Designing a nanobody against a DUF2461 domain-containing protein

How does a binder satisfy a surface where oily and charged groups sit side by side? This site, on a DUF2461 domain-containing protein from a Clostridiales bacterium, mixes tryptophan-rich strands with loops bearing both acids and bases. The structures and binding effects described here, however plausible, are computed rather than measured.

Target: MTRMFQGFTEETIRFFLDIRFHNEVSFYRAHEDEYRKHVKEPFYQFIDSLAETMLSISPDIETRPSKCLARLRRDTRFTKDKSPFRDHLWLLFRRGGEMREGSVMYWFELGPDRLVWGLGFWGQNRPAMDALRKRMEEKPQEVRKVLRQCGIPDDTLHLFGDSYQRMKPPAGMPLELAMLYPLKEIYVQRVNIPFEACYQSSLSEIVAKDFLRLKPLYLLLRSAADEGRAQLDA

Starting nanobody: QVQLVESGGGLVQPGGSLRLSCAASGFTFSKYDMNWYRQVPGQGLEWVTSIEVLGYTNYADSVKGRFTVSRDNPKSTVSLQMNSLKPEDTGVYYCMAVKGPLSREDHWGQGTQVTVSS

The two are predicted to dock like this:
Amino acid sequence: MTRMFQGFTEETIRFFLDIRFHNEVSFYRAHEDEYRKHVKEPFYQFIDSLAETMLSISPDIETRPSKCLARLRRDTRFTKDKSPFRDHLWLLFRRGGEMREGSVMYWFELGPDRLVWGLGFWGQNRPAMDALRKRMEEKPQEVRKVLRQCGIPDDTLHLFGDSYQRMKPPAGMPLELAMLYPLKEIYVQRVNIPFEACYQSSLSEIVAKDFLRLKPLYLLLRSAADEGRAQLDA
Amino acid sequence: QVQLVESGGGLVQPGGSLRLSCAASGFTFSKYDMNWYRQVPGQGLEWVTSIEVLGYTNYADSVKGRFTVSRDNPKSTVSLQMNSLKPEDTGVYYCMAVKGPLSREDHWGQGTQVTVSS
């Protein structure tokens, strides 16, 4: 077992600020031990601290830290910004063996200006959202029940997503579903958390509770994504 | 095209006040968390404050009680009221916008100079 998560530290945030300012391979090589000690190891401990909760949500979720944590080095082959390193990092929990694009995922992200986590898609998944829209049309009370089981949105977990401009919900759709109907993607994000929470070991408990609370929505979105994938295979 | 334009910087005496403004265009402002950073002479980049999409605010310890961040979504602006200014507050102030998931859509302004000196 790895060491218990003790909180991220100010050195974690300092490293992200320093690499943002000195985003060069030579800087990274000179500070690689600081990355490992103050960034990678705390992230690994954090992932391990959440693993039992994630497996209780679904036993097929990948929880190995090396499979969950994003690489610090960016893939810049197809980007305008050629900075070689990220100045923030994220971890993902998603079904093992699943293609990443369009997958339903829990995420946690930390940087100097961001302490965020939630549930959403890796990119967009139009077939999944179309399947969800069909469920809203045909079985609206089942979708509403999922939202109510999660207790969302509220002042801690809030629903987001960009909308199609010309997609209109059917007449008479309950307002809580009508607001979701035109979304290109849906995601839920923790809001109203003090940044200093990232320095506390209790962050694991807060995030685990939020992720567990979102289990009904995770299963709904995953089912919709599986249905959308089955359409593509037909 | 995405733009963030800061304004309201200038020279002020210690103990004085300034109000910075950041005007956003080219993106859906109301869906972004907004941040203020500063570059202090002889020091690195320092985070100052944030205001989330729903209005929750965070402040660096060095500015708590003196600075107030606010946003006006209809006008696509974020503002920073800076009171009881100290020479240590001197620097270039940047606004920055972040949106989830994974915070991949960061946008930065060009900065505005604040100088606190007698």

Residues are numbered sequentially along each chain, without antibody numbering conventions. Each step mutates the best design so far, called the parent sequence.

1. Is Asp106Glu, in the binder's CDR3 loop, worth synthesizing for tighter binding? Prediction: yes, the gain is large. Asp106 forms a salt bridge with target Arg114 but lies near the like-charged Asp87. Glutamate keeps the bridge without that close approach in this model, so its extra reach may place the charge better. Although binder Met96 and Val98 lose packing, Glu106 enters the parent sequence.

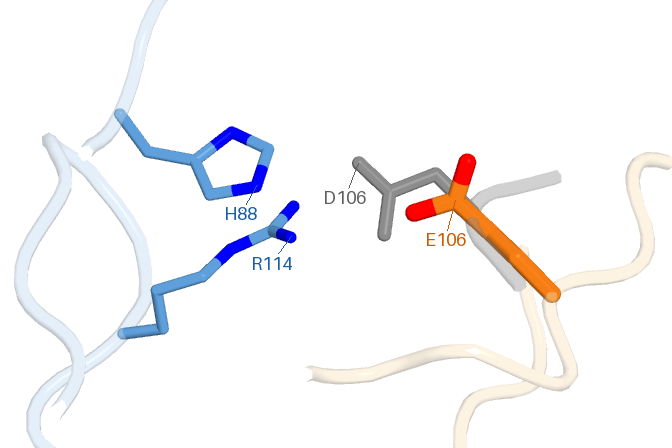
Asp106Glu beside target His88 and Arg114, with the old side chain gray, the new one orange and target residues blue. Here and below, any dashes link polar atoms that lie close in one sampled model; the text counts only contacts that most of the models share.

2. How would you categorise Glu52Gln in CDR2 together with Gly100Leu in CDR3? Prediction: affinity-enhancing. Gln52 gives up a hydrogen bond to the backbone of target Asn192. Gly100 only grazes target Tyr187, whereas leucine rests against Val116, plausibly adding hydrophobic contact. Elsewhere, the binder's framework gains contacts while its Lys31 and Val53 lose some. Neither mutation can be credited alone, and both are carried forward.

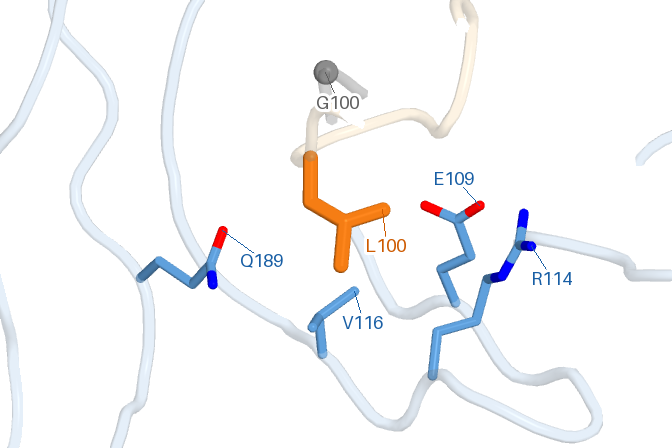
Gly100Leu near target Glu109, Arg114, Val116 and Gln189, with the old binder laid onto the new pose.

3. Does Tyr59Leu, in CDR2, raise binding? Prediction: it doesn't; binding is flat. Tyrosine merely brushes target Glu196, and leucine finds no lasting contact, so little seems to be at stake. The parent sequence stays.

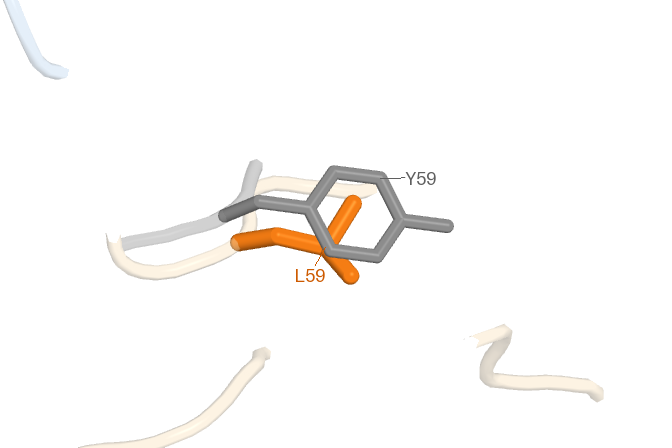
Tyr59Leu, with no target residue close enough to draw.

4. Is the CDR3 pair Pro101Phe and Arg104Leu worth making? Prediction: no, it probably binds far worse. In the parent sequence, Pro101 lies against target Trp107 and Tyr187, and Arg104 against Trp122. The variant cannot be placed reliably on the target, so there are no new contacts to interpret. Replacing a rigid proline with a bulky ring might disrupt the loop, but either mutation could be responsible. Both are dropped.

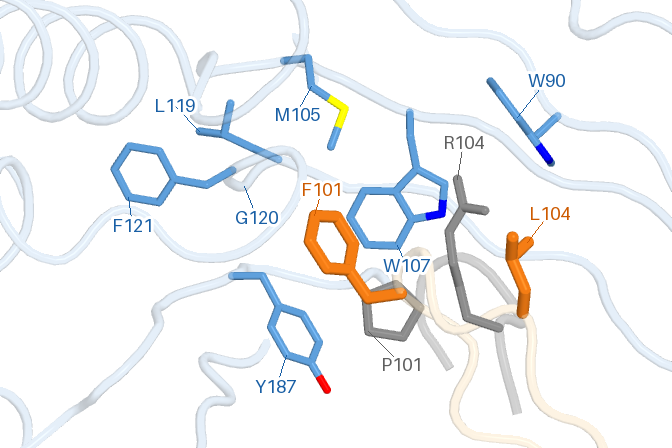
Pro101Phe and Arg104Leu, with target residues including Trp90, Met105, Trp107 and Tyr187.

5. Where does Arg104Asp fall: enhancing, reducing or neutral? Prediction: affinity-enhancing. Arginine leans on target Trp122, while aspartate forms salt bridges with Arg74 and Arg86 and a hydrogen bond with His88. Neighboring binder Ser103 also bonds to His88 through a backbone contact. Matching this basic patch apparently outweighs losses elsewhere, including the bridge from binder Lys99 to target Asp162. Asp104 joins the parent sequence.

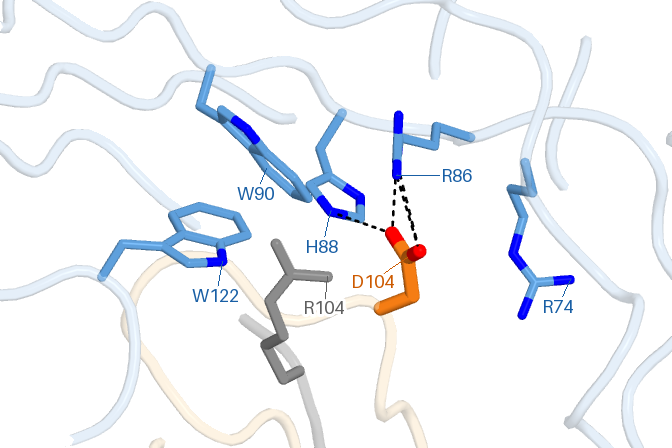
Arg104Asp among target Arg74, Arg86, His88, Trp90 and Trp122.

6. Does Lys31Asn, in CDR1, strengthen binding? Prediction: it doesn't; binding holds level. Lysine forms a salt bridge with target Asp162, which asparagine hardly reaches. That bridge seems to contribute little, perhaps because water competes for both charges. Lys31 is retained.

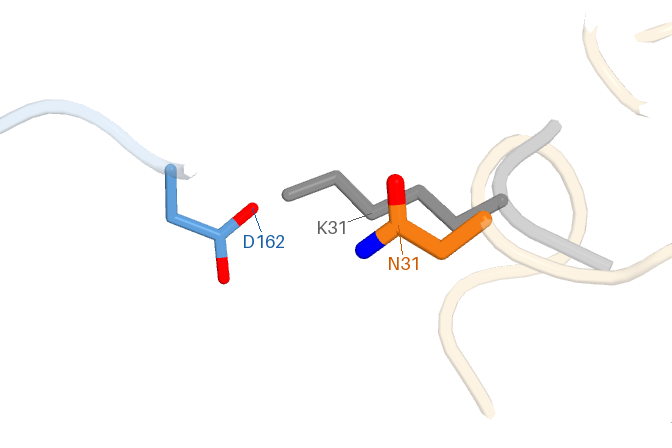
Lys31Asn beside target Asp162.

7. Would Asn58Asp in CDR2 with Leu102Lys in CDR3 repay synthesis? Prediction: no, it probably binds worse. Asp58 preserves a hydrogen bond to the backbone of target Phe195 but brings negative charge near Glu196. Leu102 nestles among target Trp90, Leu92, Met105, Trp107 and Trp122; of these, lysine keeps only Met105 and Trp122. Repulsion and poorer hydrophobic packing are both plausible costs, which this pair cannot separate. Neither mutation is kept.

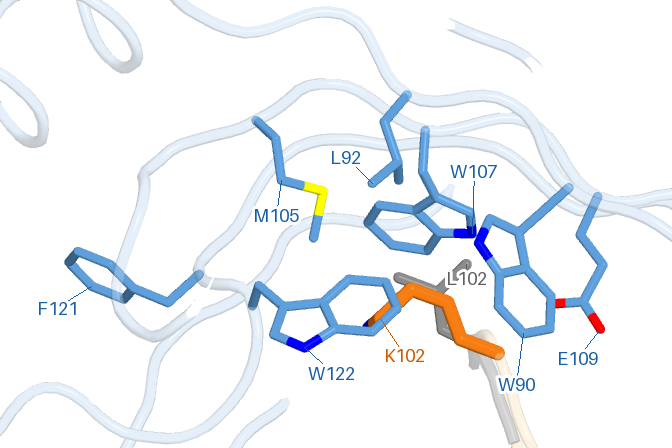
Leu102Lys with target residues including Trp90, Leu92, Met105, Trp107 and Trp122.

8. How should Asp104Gln be classed? Prediction: affinity-reducing. Glutamine settles against target Trp90, giving up aspartate's salt bridges to Arg74 and Arg86 and its hydrogen bond to His88. Together with step 5, this suggests that negative charge matters here and polarity alone is insufficient. Asp104 stays.

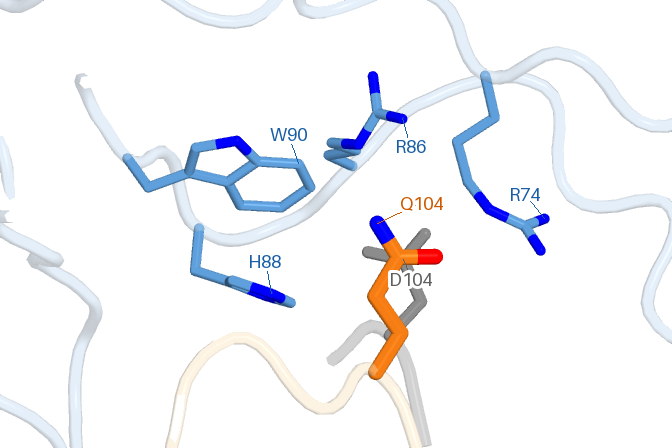
Asp104Gln near target Arg74, Arg86, His88 and Trp90.

9. Does Leu100Phe raise binding? Prediction: it doesn't; binding is about the same. Like leucine, phenylalanine contacts target Arg114 and Val116. It adds packing against Glu109 and a backbone hydrogen bond to Tyr187, but binder Leu102 loses its backbone bond to Glu109. These changes may cancel, and Leu100 remains.

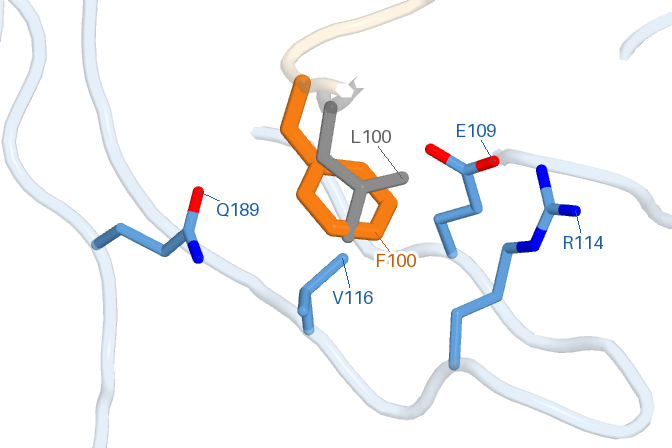
Leu100Phe near target Glu109, Arg114, Val116 and Gln189.

10. Is Ser50Gln, in CDR2, worth synthesizing? Prediction: probably not; binding looks unchanged. Serine scarcely meets target Asp113, whereas the longer glutamine hydrogen-bonds to its backbone. Binder Leu45 and Leu102 lose contacts with target Arg14 and Met105, respectively, possibly offsetting the new bond. Ser50 is kept.

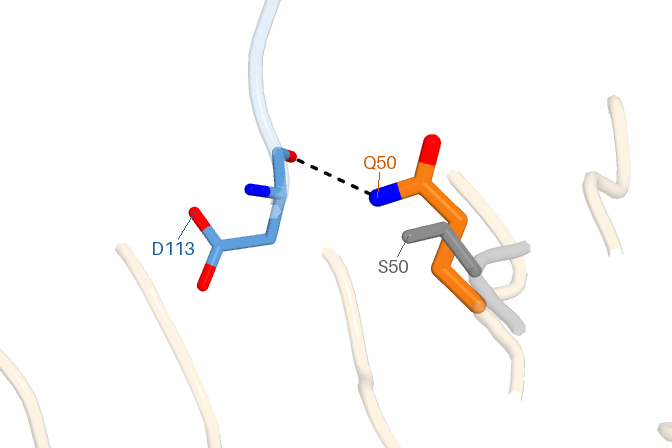
Ser50Gln beside target Asp113.

11. Which category fits Val53Ile, in CDR2? Prediction: affinity-neutral. Both branched, nonpolar side chains sit against target Phe160, and the extra carbon finds no new partner. The parent sequence keeps valine.

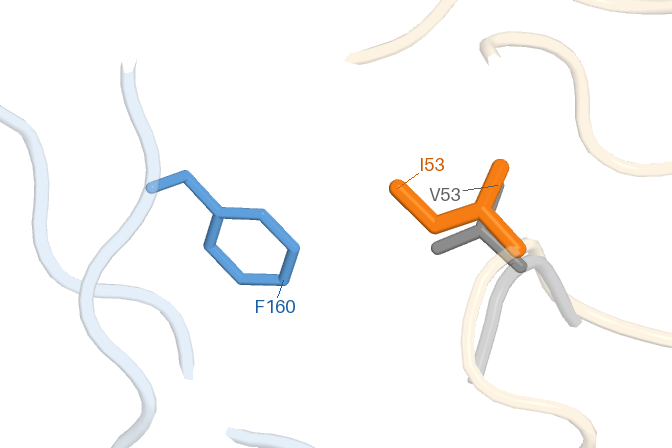
Val53Ile beside target Phe160.

12. Does Val98Thr, in CDR3, tighten binding? Prediction: it doesn't; binding is flat. Valine skims target Asp113 and Arg114. The similarly shaped threonine packs against Arg114, but its hydroxyl gains no hydrogen bond to the target, which may explain the lack of benefit. Val98 stays.

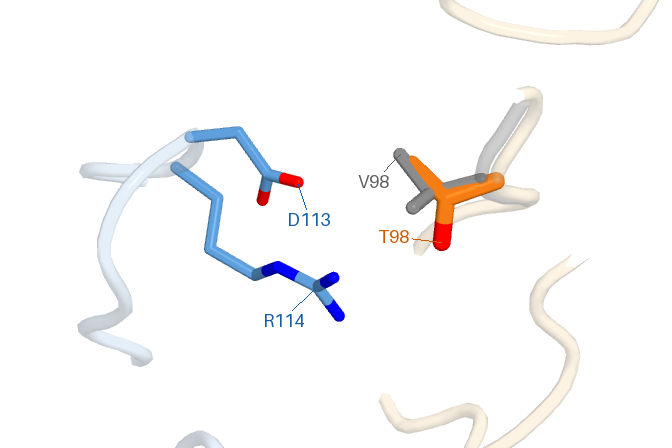
Val98Thr near target Asp113 and Arg114.

13. Is Tyr56Asn, in CDR2, worth making for a tighter complex? Prediction: probably not; binding looks much the same. Tyrosine lies along target Asn192, Ile193 and Pro194, while asparagine substitutes a hydrogen bond to Asn192. This loop appears to accept either arrangement, and Tyr56 is retained.

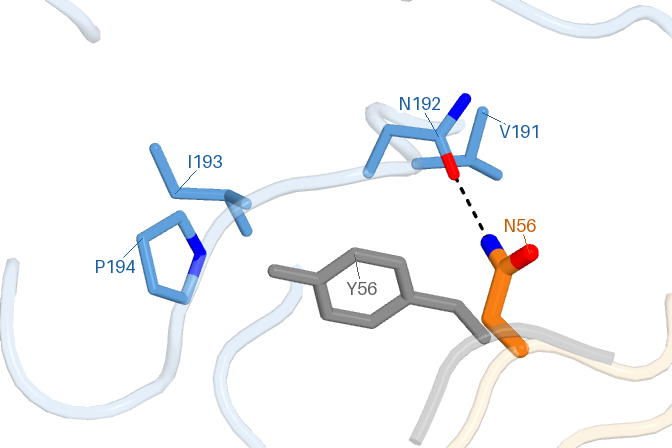
Tyr56Asn along target Val191, Asn192, Ile193 and Pro194.

14. Is Leu102Ser enhancing, reducing or neutral? Prediction: affinity-reducing. Serine preserves leucine's backbone hydrogen bond to target Glu109 and still touches Trp90 and Trp122, but it loses Leu92, Met105 and Trp107. A small polar side chain probably leaves this hydrophobic pocket underfilled, a reading consistent with the lost packing in step 7. Leu102 stays.

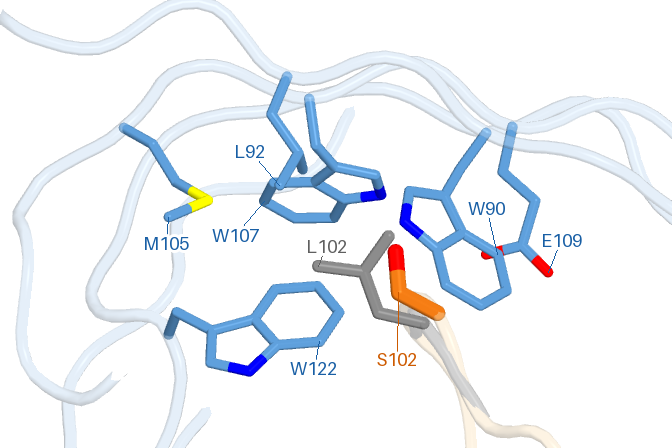
Leu102Ser among target Trp90, Leu92, Met105, Trp107, Glu109 and Trp122.

The best design is the one from step 5. It carries Glu52Gln, Gly100Leu, Arg104Asp and Asp106Glu, has a confidently modelled interface, and is predicted to bind far better than the starting nanobody.

Final nanobody: QVQLVESGGGLVQPGGSLRLSCAASGFTFSKYDMNWYRQVPGQGLEWVTSIQVLGYTNYADSVKGRFTVSRDNPKSTVSLQMNSLKPEDTGVYYCMAVKLPLSDEEHWGQGTQVTVSS

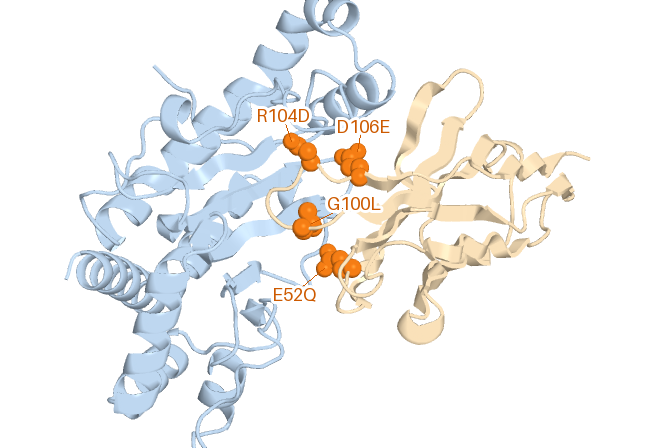
The whole final complex, with the target pale blue, the binder pale orange and side chains that differ from the start as orange spheres.

What, then, does this target want? The predictions favor a CDR3 that combines hydrophobic packing with well-placed acids. On the binder, that means leucine at 102 for the tryptophan-lined pocket, aspartate at 104 for target Arg74, Arg86 and His88, and glutamate at 106 for target Arg114. In the final model, Glu106 also reaches target Arg20 but lies near Asp87, so relief of repulsion is an uncertain explanation for its benefit.

Binder position 100 accepts leucine or phenylalanine against target Val116, and Pro101 is prudent to keep, although it is never tested alone. The substitutions tried at binder positions 31, 50, 53, 56, 59 and 98 make little predicted difference. The models argue against a small polar residue at 102 and against removing the negative charge at 104. Less certainly, because these are tested only in pairs, they discourage lysine at 102, a bulky ring at 101 and an acid at 58 beside target Glu196.